User: The site on MraZ, a transcriptional regulator from Meiothermus, mixes greasy side chains with acidic and basic ones. How does a 64-residue minibinder cover the former while accommodating both kinds of charge?

Target: MTGEHHYALDEKGRLLLPKAFRDELRDGLVITRGLEGCLYGFPLVAWQRVEAELAQLPITNPKAAALARFLIGGALKGRLDAAGRTTLTPQLLSHADIREEVVIIGMKNRFELWSPGRWSEELARLTSPQAQRDGLELIQTFLR

Starting binder: QRSPAEEAADVLQVLLRIFADDFEGFDPDRSDAAEELVADDPDSPLLIFARMRSYARLLALQRQ

A model of the two together, with the target as the first chain:
Amino acid sequence: MTGEHHYALDEKGRLLLPKAFRDELRDGLVITRGLEGCLYGFPLVAWQRVEAELAQLPITNPKAAALARFLIGGALKGRLDAAGRTTLTPQLLSHADIREEVVIIGMKNRFELWSPGRWSEELARLTSPQAQRDGLELIQTFLR
Amino acid sequence: QRSPAEEAADVLQVLLRIFADDFEGFDPDRSDAAEELVADDPDSPLLIFARMRSYARLLALQRQ
């Protein structure tokens, strides 16, 4: 799943997903809260891996408990309808400040849903010279 | 038994495993990088992860 796509919710809060994404989502999907104030979308098989990785953390780690409540507790399991639409809850829409317009970002094995305003702020932050240097330094430390 | 920094590193490591495909060349089974990343700010593993993901997102957009 790749690219930046611009869609809108219909009157019933349904979101059409890009046609190119639908094969990966045919067996179901999960939408949950994103750490960046967006939503994360996963194919069901990718979500099962997320759950398995979270289960490796000890329940006595308070940071792990908080992460699990955030991702699993916010999760909406669903399927695409015949037209390729999924429905978002008011709680998920509120988390991402999504009113009508949605920016859909493909991230290979998952996707993200952003309000246009938050996506514009994210891009402005990412294109700053300082943020690019900081992000690259973190990734180079990570890869060394 | 675990220090706050070690707890933060454990959480960051799991996030890096979940989102491994965002980071070209990452081996999700490698090692101690998460401890190094949280060393300056062990209370904020989610913020560190969000910054790394933001950069990975920029790279993904530039490659389409």

Reply: Every structure and binding outcome here is a computed prediction, with no assay behind it. The binder starts with helix 1 against target L54 and K63, a loop and helix 2 around target F142, and helix 3 beside target E36 and W119. Each variant is built from and compared with the reference, the best design so far.

User: Binder R53 pairs with target E36 and E112 and hydrogen-bonds to Y40, close to R110. With R53->K, would the binder hold on more firmly?

Reply: No, it is predicted to hold about as firmly, so the reference stays. Lysine keeps those bonds and the like charge near target R110, which probably explains the tie.

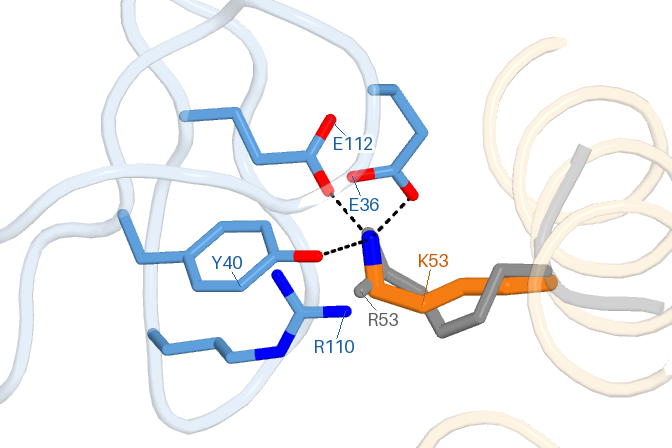
R53->K, with the old side chain gray, the new one orange, and target E36, Y40, R110 and E112 blue. Only one of the repeated predictions is pictured each time, with dashes for its possible hydrogen bonds; the text goes by what most predictions agree on, which may be fewer bonds.

User: Binder R57 forms salt bridges with target E36, E112 and E122 and touches M107, W114 and W119. What would you expect R57->Y to do to binding?

Reply: Probably nothing, by the prediction. Tyrosine lies against target I105, M107, W119 and L126, so nonpolar contact may offset the lost salt bridges.

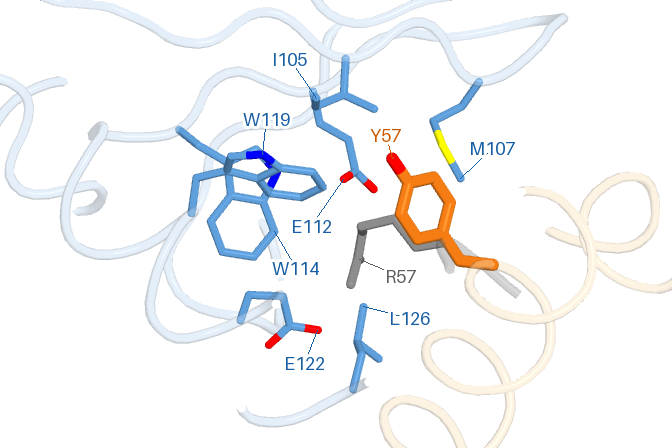
R57->Y among target I105, M107, W119 and L126.

User: Binder F19 rests on target Y40, F42 and R110, binder E24 grazes target L143, and binder S54 hydrogen-bonds to target E122 and R125. How does binding shift, if at all, with F19->D + E24->Y + S54->Q?

Reply: Predicted binding shifts far downward, and no reliable pose emerges. Putting a charge in an aromatic contact is a plausible cause, though no mutation is isolated.

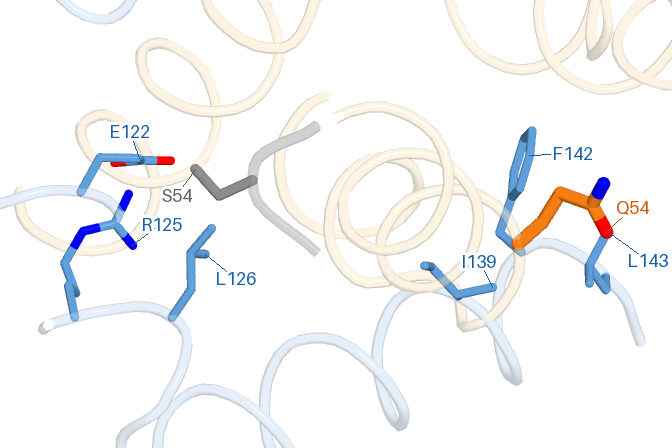
S54->Q, laid onto the reference pose, near target E122, R125 and L126.

User: Binder R30 hydrogen-bonds to the backbone of target R144. I need a binder at least as good as the reference. Does R30->A clear that bar?

Reply: Yes, it is predicted to match the reference, without replacing it. Alanine makes no lasting contact, suggesting that the hydrogen bond is dispensable.

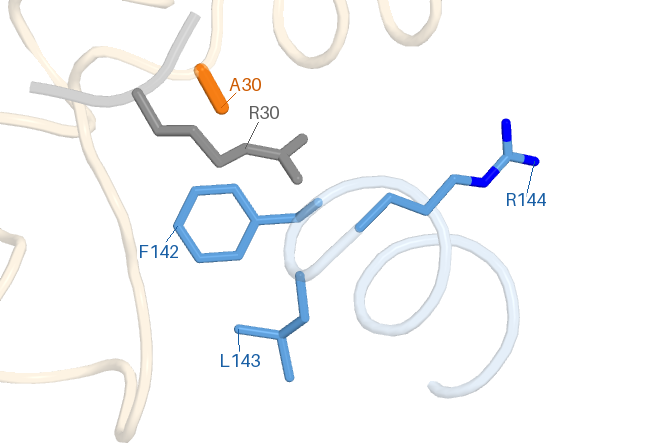
R30->A beside target F142, L143 and R144.

User: Binder V11 sits against target L57, K63 and A64, and binder R17 against target E53. Would V11->G + R17->D help or hurt?

Reply: It hurts predicted binding badly, leaving no trustworthy pose. Glycine may cost packing and helix stability, while aspartate may repel target E53.

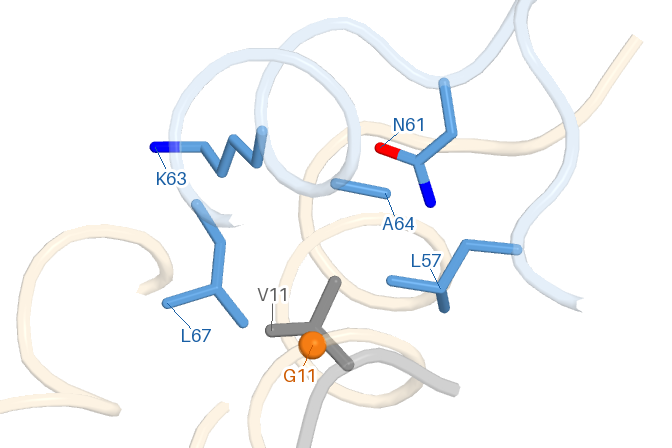
V11->G facing target L57, K63 and A64.

User: Binder M52 touches target L138 and F142, while binder R57 has its salt bridges. Does M52->F + R57->F raise, lower or preserve binding?

Reply: It preserves predicted binding. Binder F52 keeps methionine's partners and binder F57 meets target L126, so both positions appear to tolerate aromatic rings.

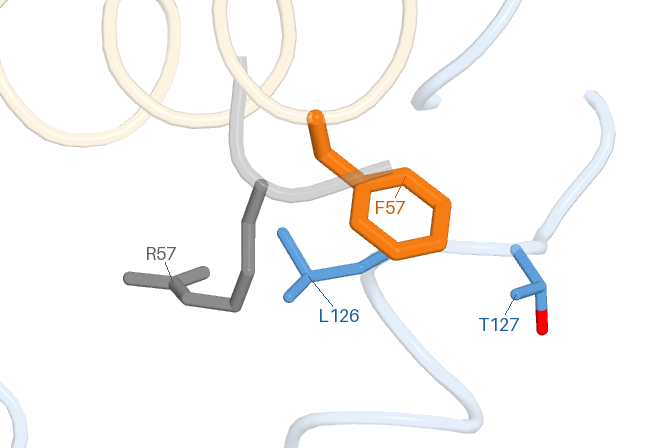
R57->F near target L126 and T127, with the old binder laid onto the new pose.

User: Binder I18 nestles among target V50, E53 and L54, binder L46 touches target L35, and binder S54 bonds to target E122 and R125. Would I18->W + L46->Q + S54->N give a firmer hold?

Reply: No, the predicted hold is far weaker, with no dependable pose. Tryptophan may be too bulky, glutamine too polar, or asparagine unable to reproduce serine's bonds.

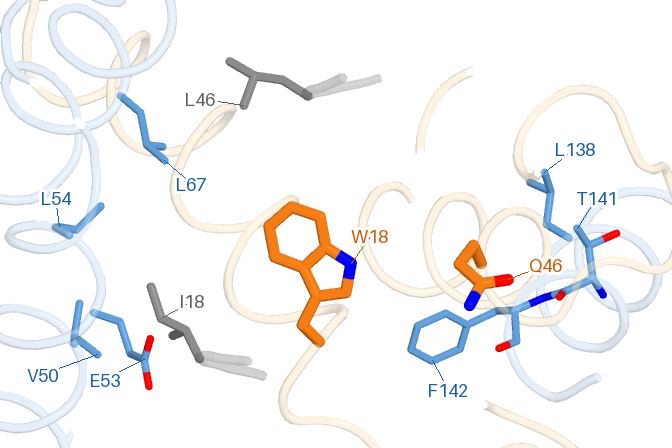
I18->W + L46->Q, laid onto the reference pose, with target V50, E53, L54 and L67.

User: Binder R30 bonds to the backbone of target R144, and binder A50 only brushes target E36. What do you expect from R30->L + A50->Q?

Reply: Probably stronger binding, as computed, and this variant becomes the reference. Binder Q50 hydrogen-bonds to the backbone of target L35, while binder L30 skims target F142. The new bond may anchor helix 3, but neither mutation can take sole credit.

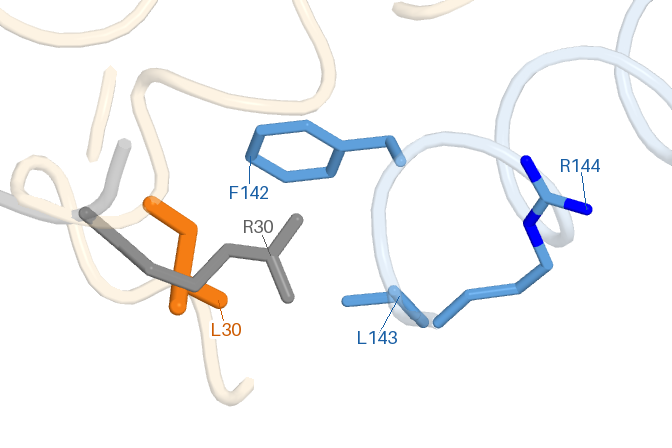
R30->L alongside target F142, L143 and R144.

User: Binder E7 touches target N61 and makes a backbone hydrogen bond to it; binder L37 covers target L138, T141 and F142. Which way, if any, does E7->L + L37->W shift binding?

Reply: Downward, in the prediction. Binder L7 keeps the same contacts, but W37 loses target L138, and binder E36 loses its salt bridge to target R144. The large ring may disturb how helix 2 sits.

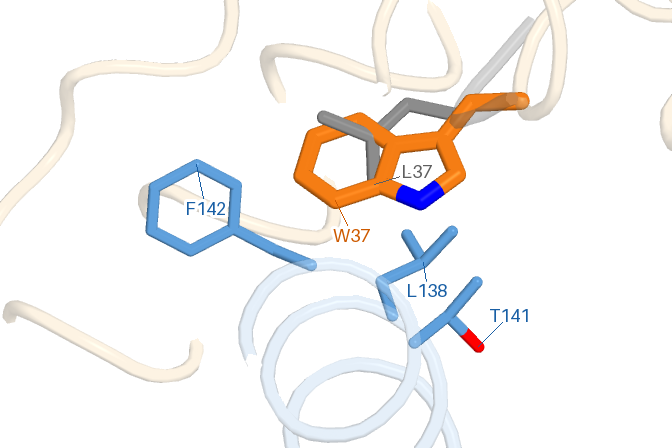
L37->W against target L138, T141 and F142.

User: Binder D10 grazes target L57 and N61, while binder loop residues F23 and F26 touch target I139 and F142, respectively. Is D10->G + F23->H + F26->V at least as good as the reference?

Reply: No, it is predicted to fall short. Binder H23 hardly reaches target I139, though binder V26 meets both I139 and F142. Weaker packing at position 23 or a helix loosened by glycine could be responsible.

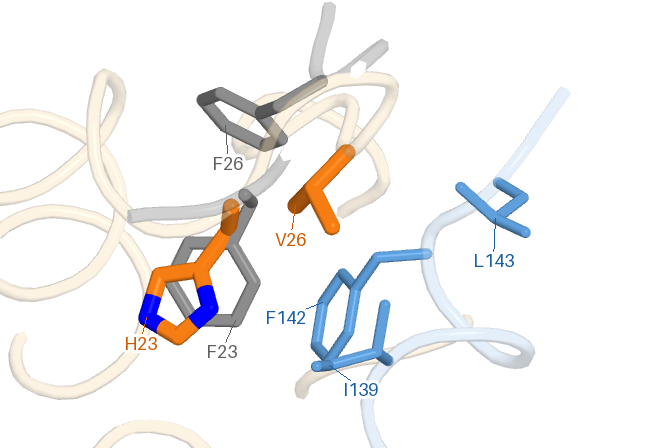
F23->H + F26->V near target I139, F142 and L143.

User: Binder E7 contacts target N61, and binder M52 lies among target L138, I139 and F142. Does E7->Q + M52->Q help or hurt the interaction?

Reply: It hurts greatly, as modelled. Binder Q7 retains target N61, and binder Q52 still touches target L138 and F142. Burying a polar amide there may be costly, but the modest contact changes do not explain so large a drop.

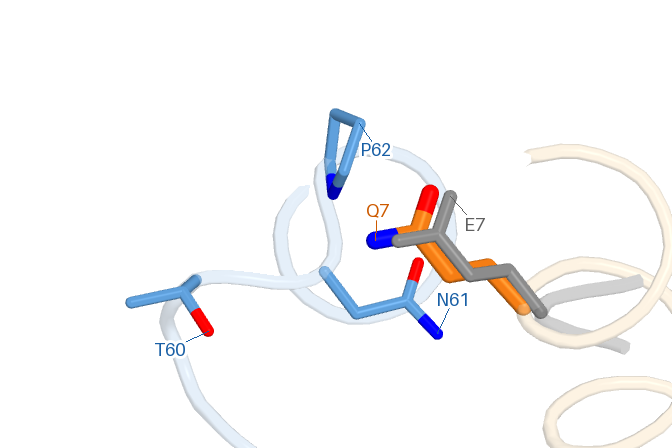
E7->Q beside target T60, N61 and P62.

User: Binder V11 now touches target K63 and A64. Indicate whether V11->W raises, lowers or preserves binding.

Reply: It lowers predicted binding sharply. Tryptophan hydrogen-bonds to the backbone of target K63 but loses A64, and binder E7, A8 and V14 also lose contacts. The ring probably pries helix 1 away from a spot suited to valine.

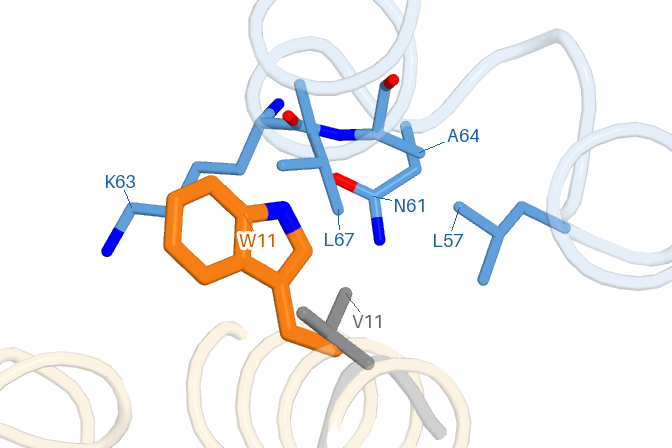
V11->W among target L57, N61, K63 and A64.

User: Binder L16 touches target F142, binder M52 shares that greasy patch, and binder R53 bonds to target E36 and Y40. Would L16->F + M52->A + R53->N grip more firmly?

Reply: No, the expected grip is about the same. Binder F16 keeps target F142, binder A52 makes only glancing contact, and binder N53 hydrogen-bonds to target E36 and R110. Relief of charge repulsion might balance the lost packing.

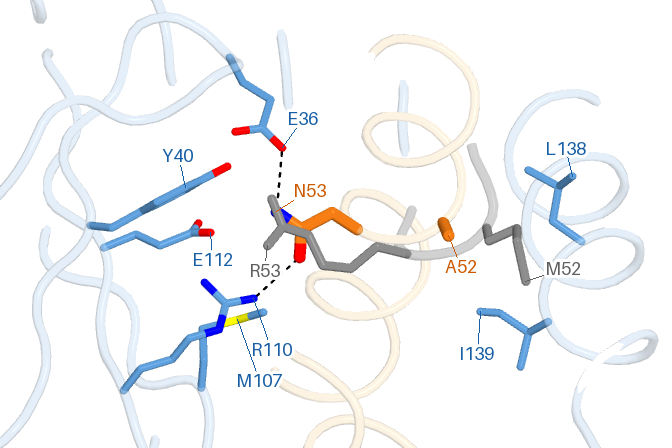
M52->A + R53->N with target E36, R110, L138 and I139.

User: Binder R51 leans on target L138. What should R51->I do to binding strength, if anything?

Reply: Probably nothing, according to the prediction, so the reference stands. Isoleucine touches target D134 and L138, perhaps simply standing in for arginine's hydrocarbon stem.

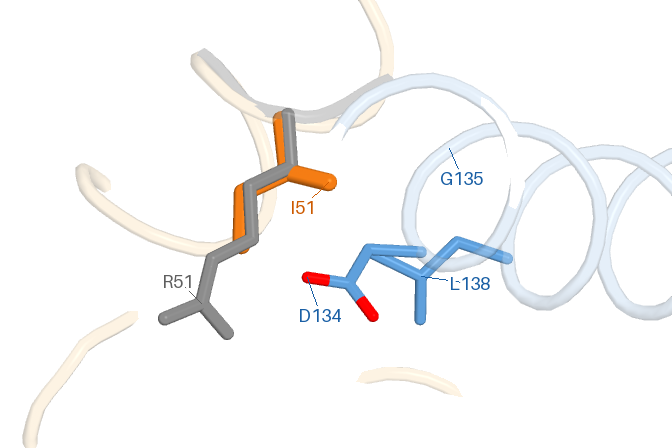
R51->I near target D134, G135 and L138.

User: Binder P4 has no stable contact, binder E7 meets target N61, and binder D22 pairs with target R110. Does binding shift with P4->A + E7->Y + D22->G?

Reply: Computed binding shifts downward. Binder Y7 adds contact with target P62, while binder A4 and G22 have no steady partners. Losing the salt bridge to target R110 is a reasonable suspect, though unproven.

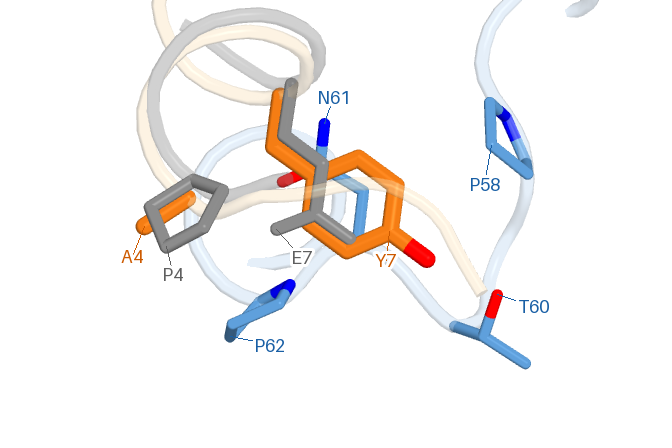
P4->A + E7->Y near target P58, T60, N61 and P62.

User: Binder F19 lies on target Y40 and R110, and binder R51 on target L138. Does F19->Y + R51->E meet the bar set by the reference?

Reply: No, its predicted binding falls short. Binder Y19 keeps target R110 but loses Y40, while binder E51 retains target L138. The hydroxyl may displace the ring, or glutamate may be unwelcome near target D134.

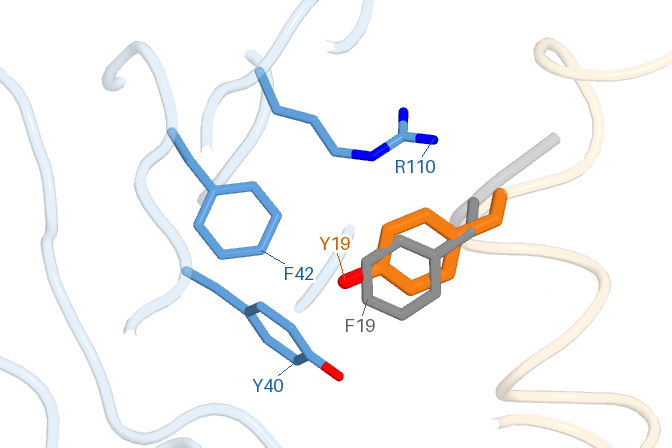
F19->Y with target Y40, F42 and R110.

User: Binder R53 still bonds to target E36 and Y40, with target R110 nearby. Would R53->Q help or hurt?

Reply: It helps predicted binding and is carried into the reference. Glutamine only brushes target E36, R110 and E112, but binder L15 and F19 regain target L35 and F42, respectively, and binder D21 pairs with target R49. Removing positive charge beside target R110 probably outweighs the lost bonds. That fits the tie with lysine, which keeps the charge; asparagine's companion mutations may mask a similar benefit.

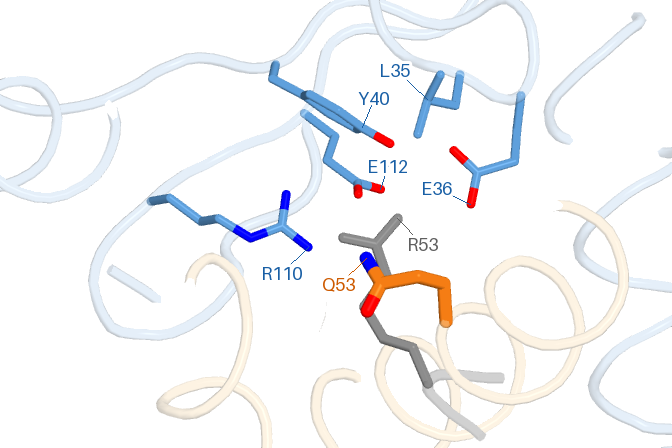
R53->Q among target E36, Y40, R110 and E112.

User: Binder D22 pairs with target R110, binder L58 touches target L126 and Q132, and binder A60 skims target G106 and M107. Is binding raised, lowered or preserved by D22->Q + L58->I + A60->K?

Reply: Lowered, in the model. Binder Q22 trades the salt bridge for a hydrogen bond, I58 keeps leucine's partners, and K60 rests on target M107. This again suggests that the acid matters, although it is never changed alone.

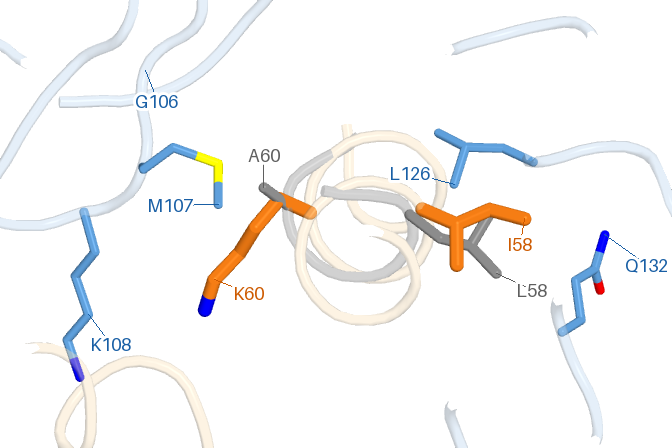
L58->I + A60->K with target M107, K108, L126 and Q132.

User: Binder A34 grazes target F142, binder L47 has no lasting contact, and binder R51 touches target L138. With A34->V + L47->N + R51->I, would the binder hold more firmly?

Reply: Yes, it is predicted to hold more firmly, and becomes the reference. Binder V34 and S31 now press against target F142, binder I51 touches target D134 and L138, and binder N47 has no steady partner. Since R51->I alone is neutral in an earlier reference, closer packing by valine is a plausible cause, but asparagine could contribute indirectly.

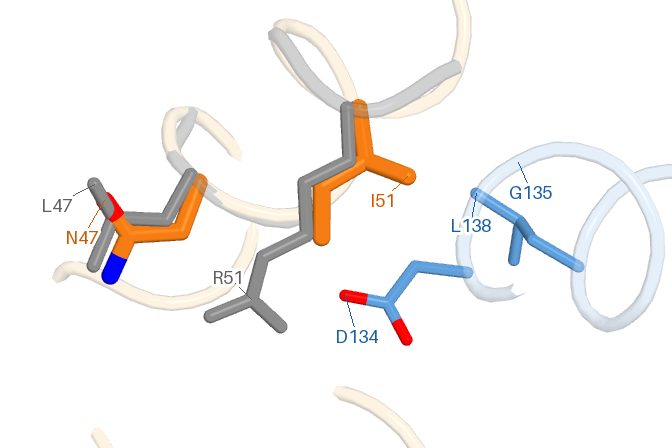
L47->N + R51->I with target D134, G135 and L138.

User: Which design is best overall?

Reply: That last variant, carrying R30->L + A34->V + L47->N + A50->Q + R51->I + R53->Q. It is predicted to bind far better than the starting design, with a confidently modelled interface.

Final binder: QRSPAEEAADVLQVLLRIFADDFEGFDPDLSDAVEELVADDPDSPLNIFQIMQSYARLLALQRQ

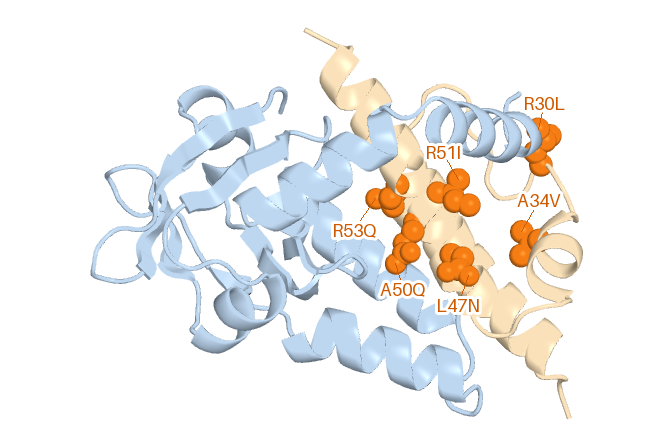
The final complex, with the target pale blue, the binder pale orange, and side chains that differ from the start as orange spheres.

User: What does this target want from a binder?

Reply: The predictions favor well-fitted nonpolar side chains on helix 1: compact V11 against target K63 and A64, I18 against target V50 and L54, and F19 against target Y40 and F42. Only position 11 is probed alone. They also favor a hydrophobic wrap around target L138, I139 and F142, supplied by binder F23, F26, L30, V34, L37 and M52.

Beside target R110, they favor an acid at binder position 22 and neutral glutamine at 53. Binder S54 retains its hydrogen bonds to target E122 and R125, while binder position 57 accepts either arginine or an aromatic ring.

The clearest thing to avoid in the binder is a bulky ring at 11, and positive charge at 53 is better removed. Less certainly, because those mutations come in groups, the predictions disfavor glycine in helix 1, tryptophan at 18 or 37, a polar side chain at 19 or 52, and replacing E7, D22 or S54.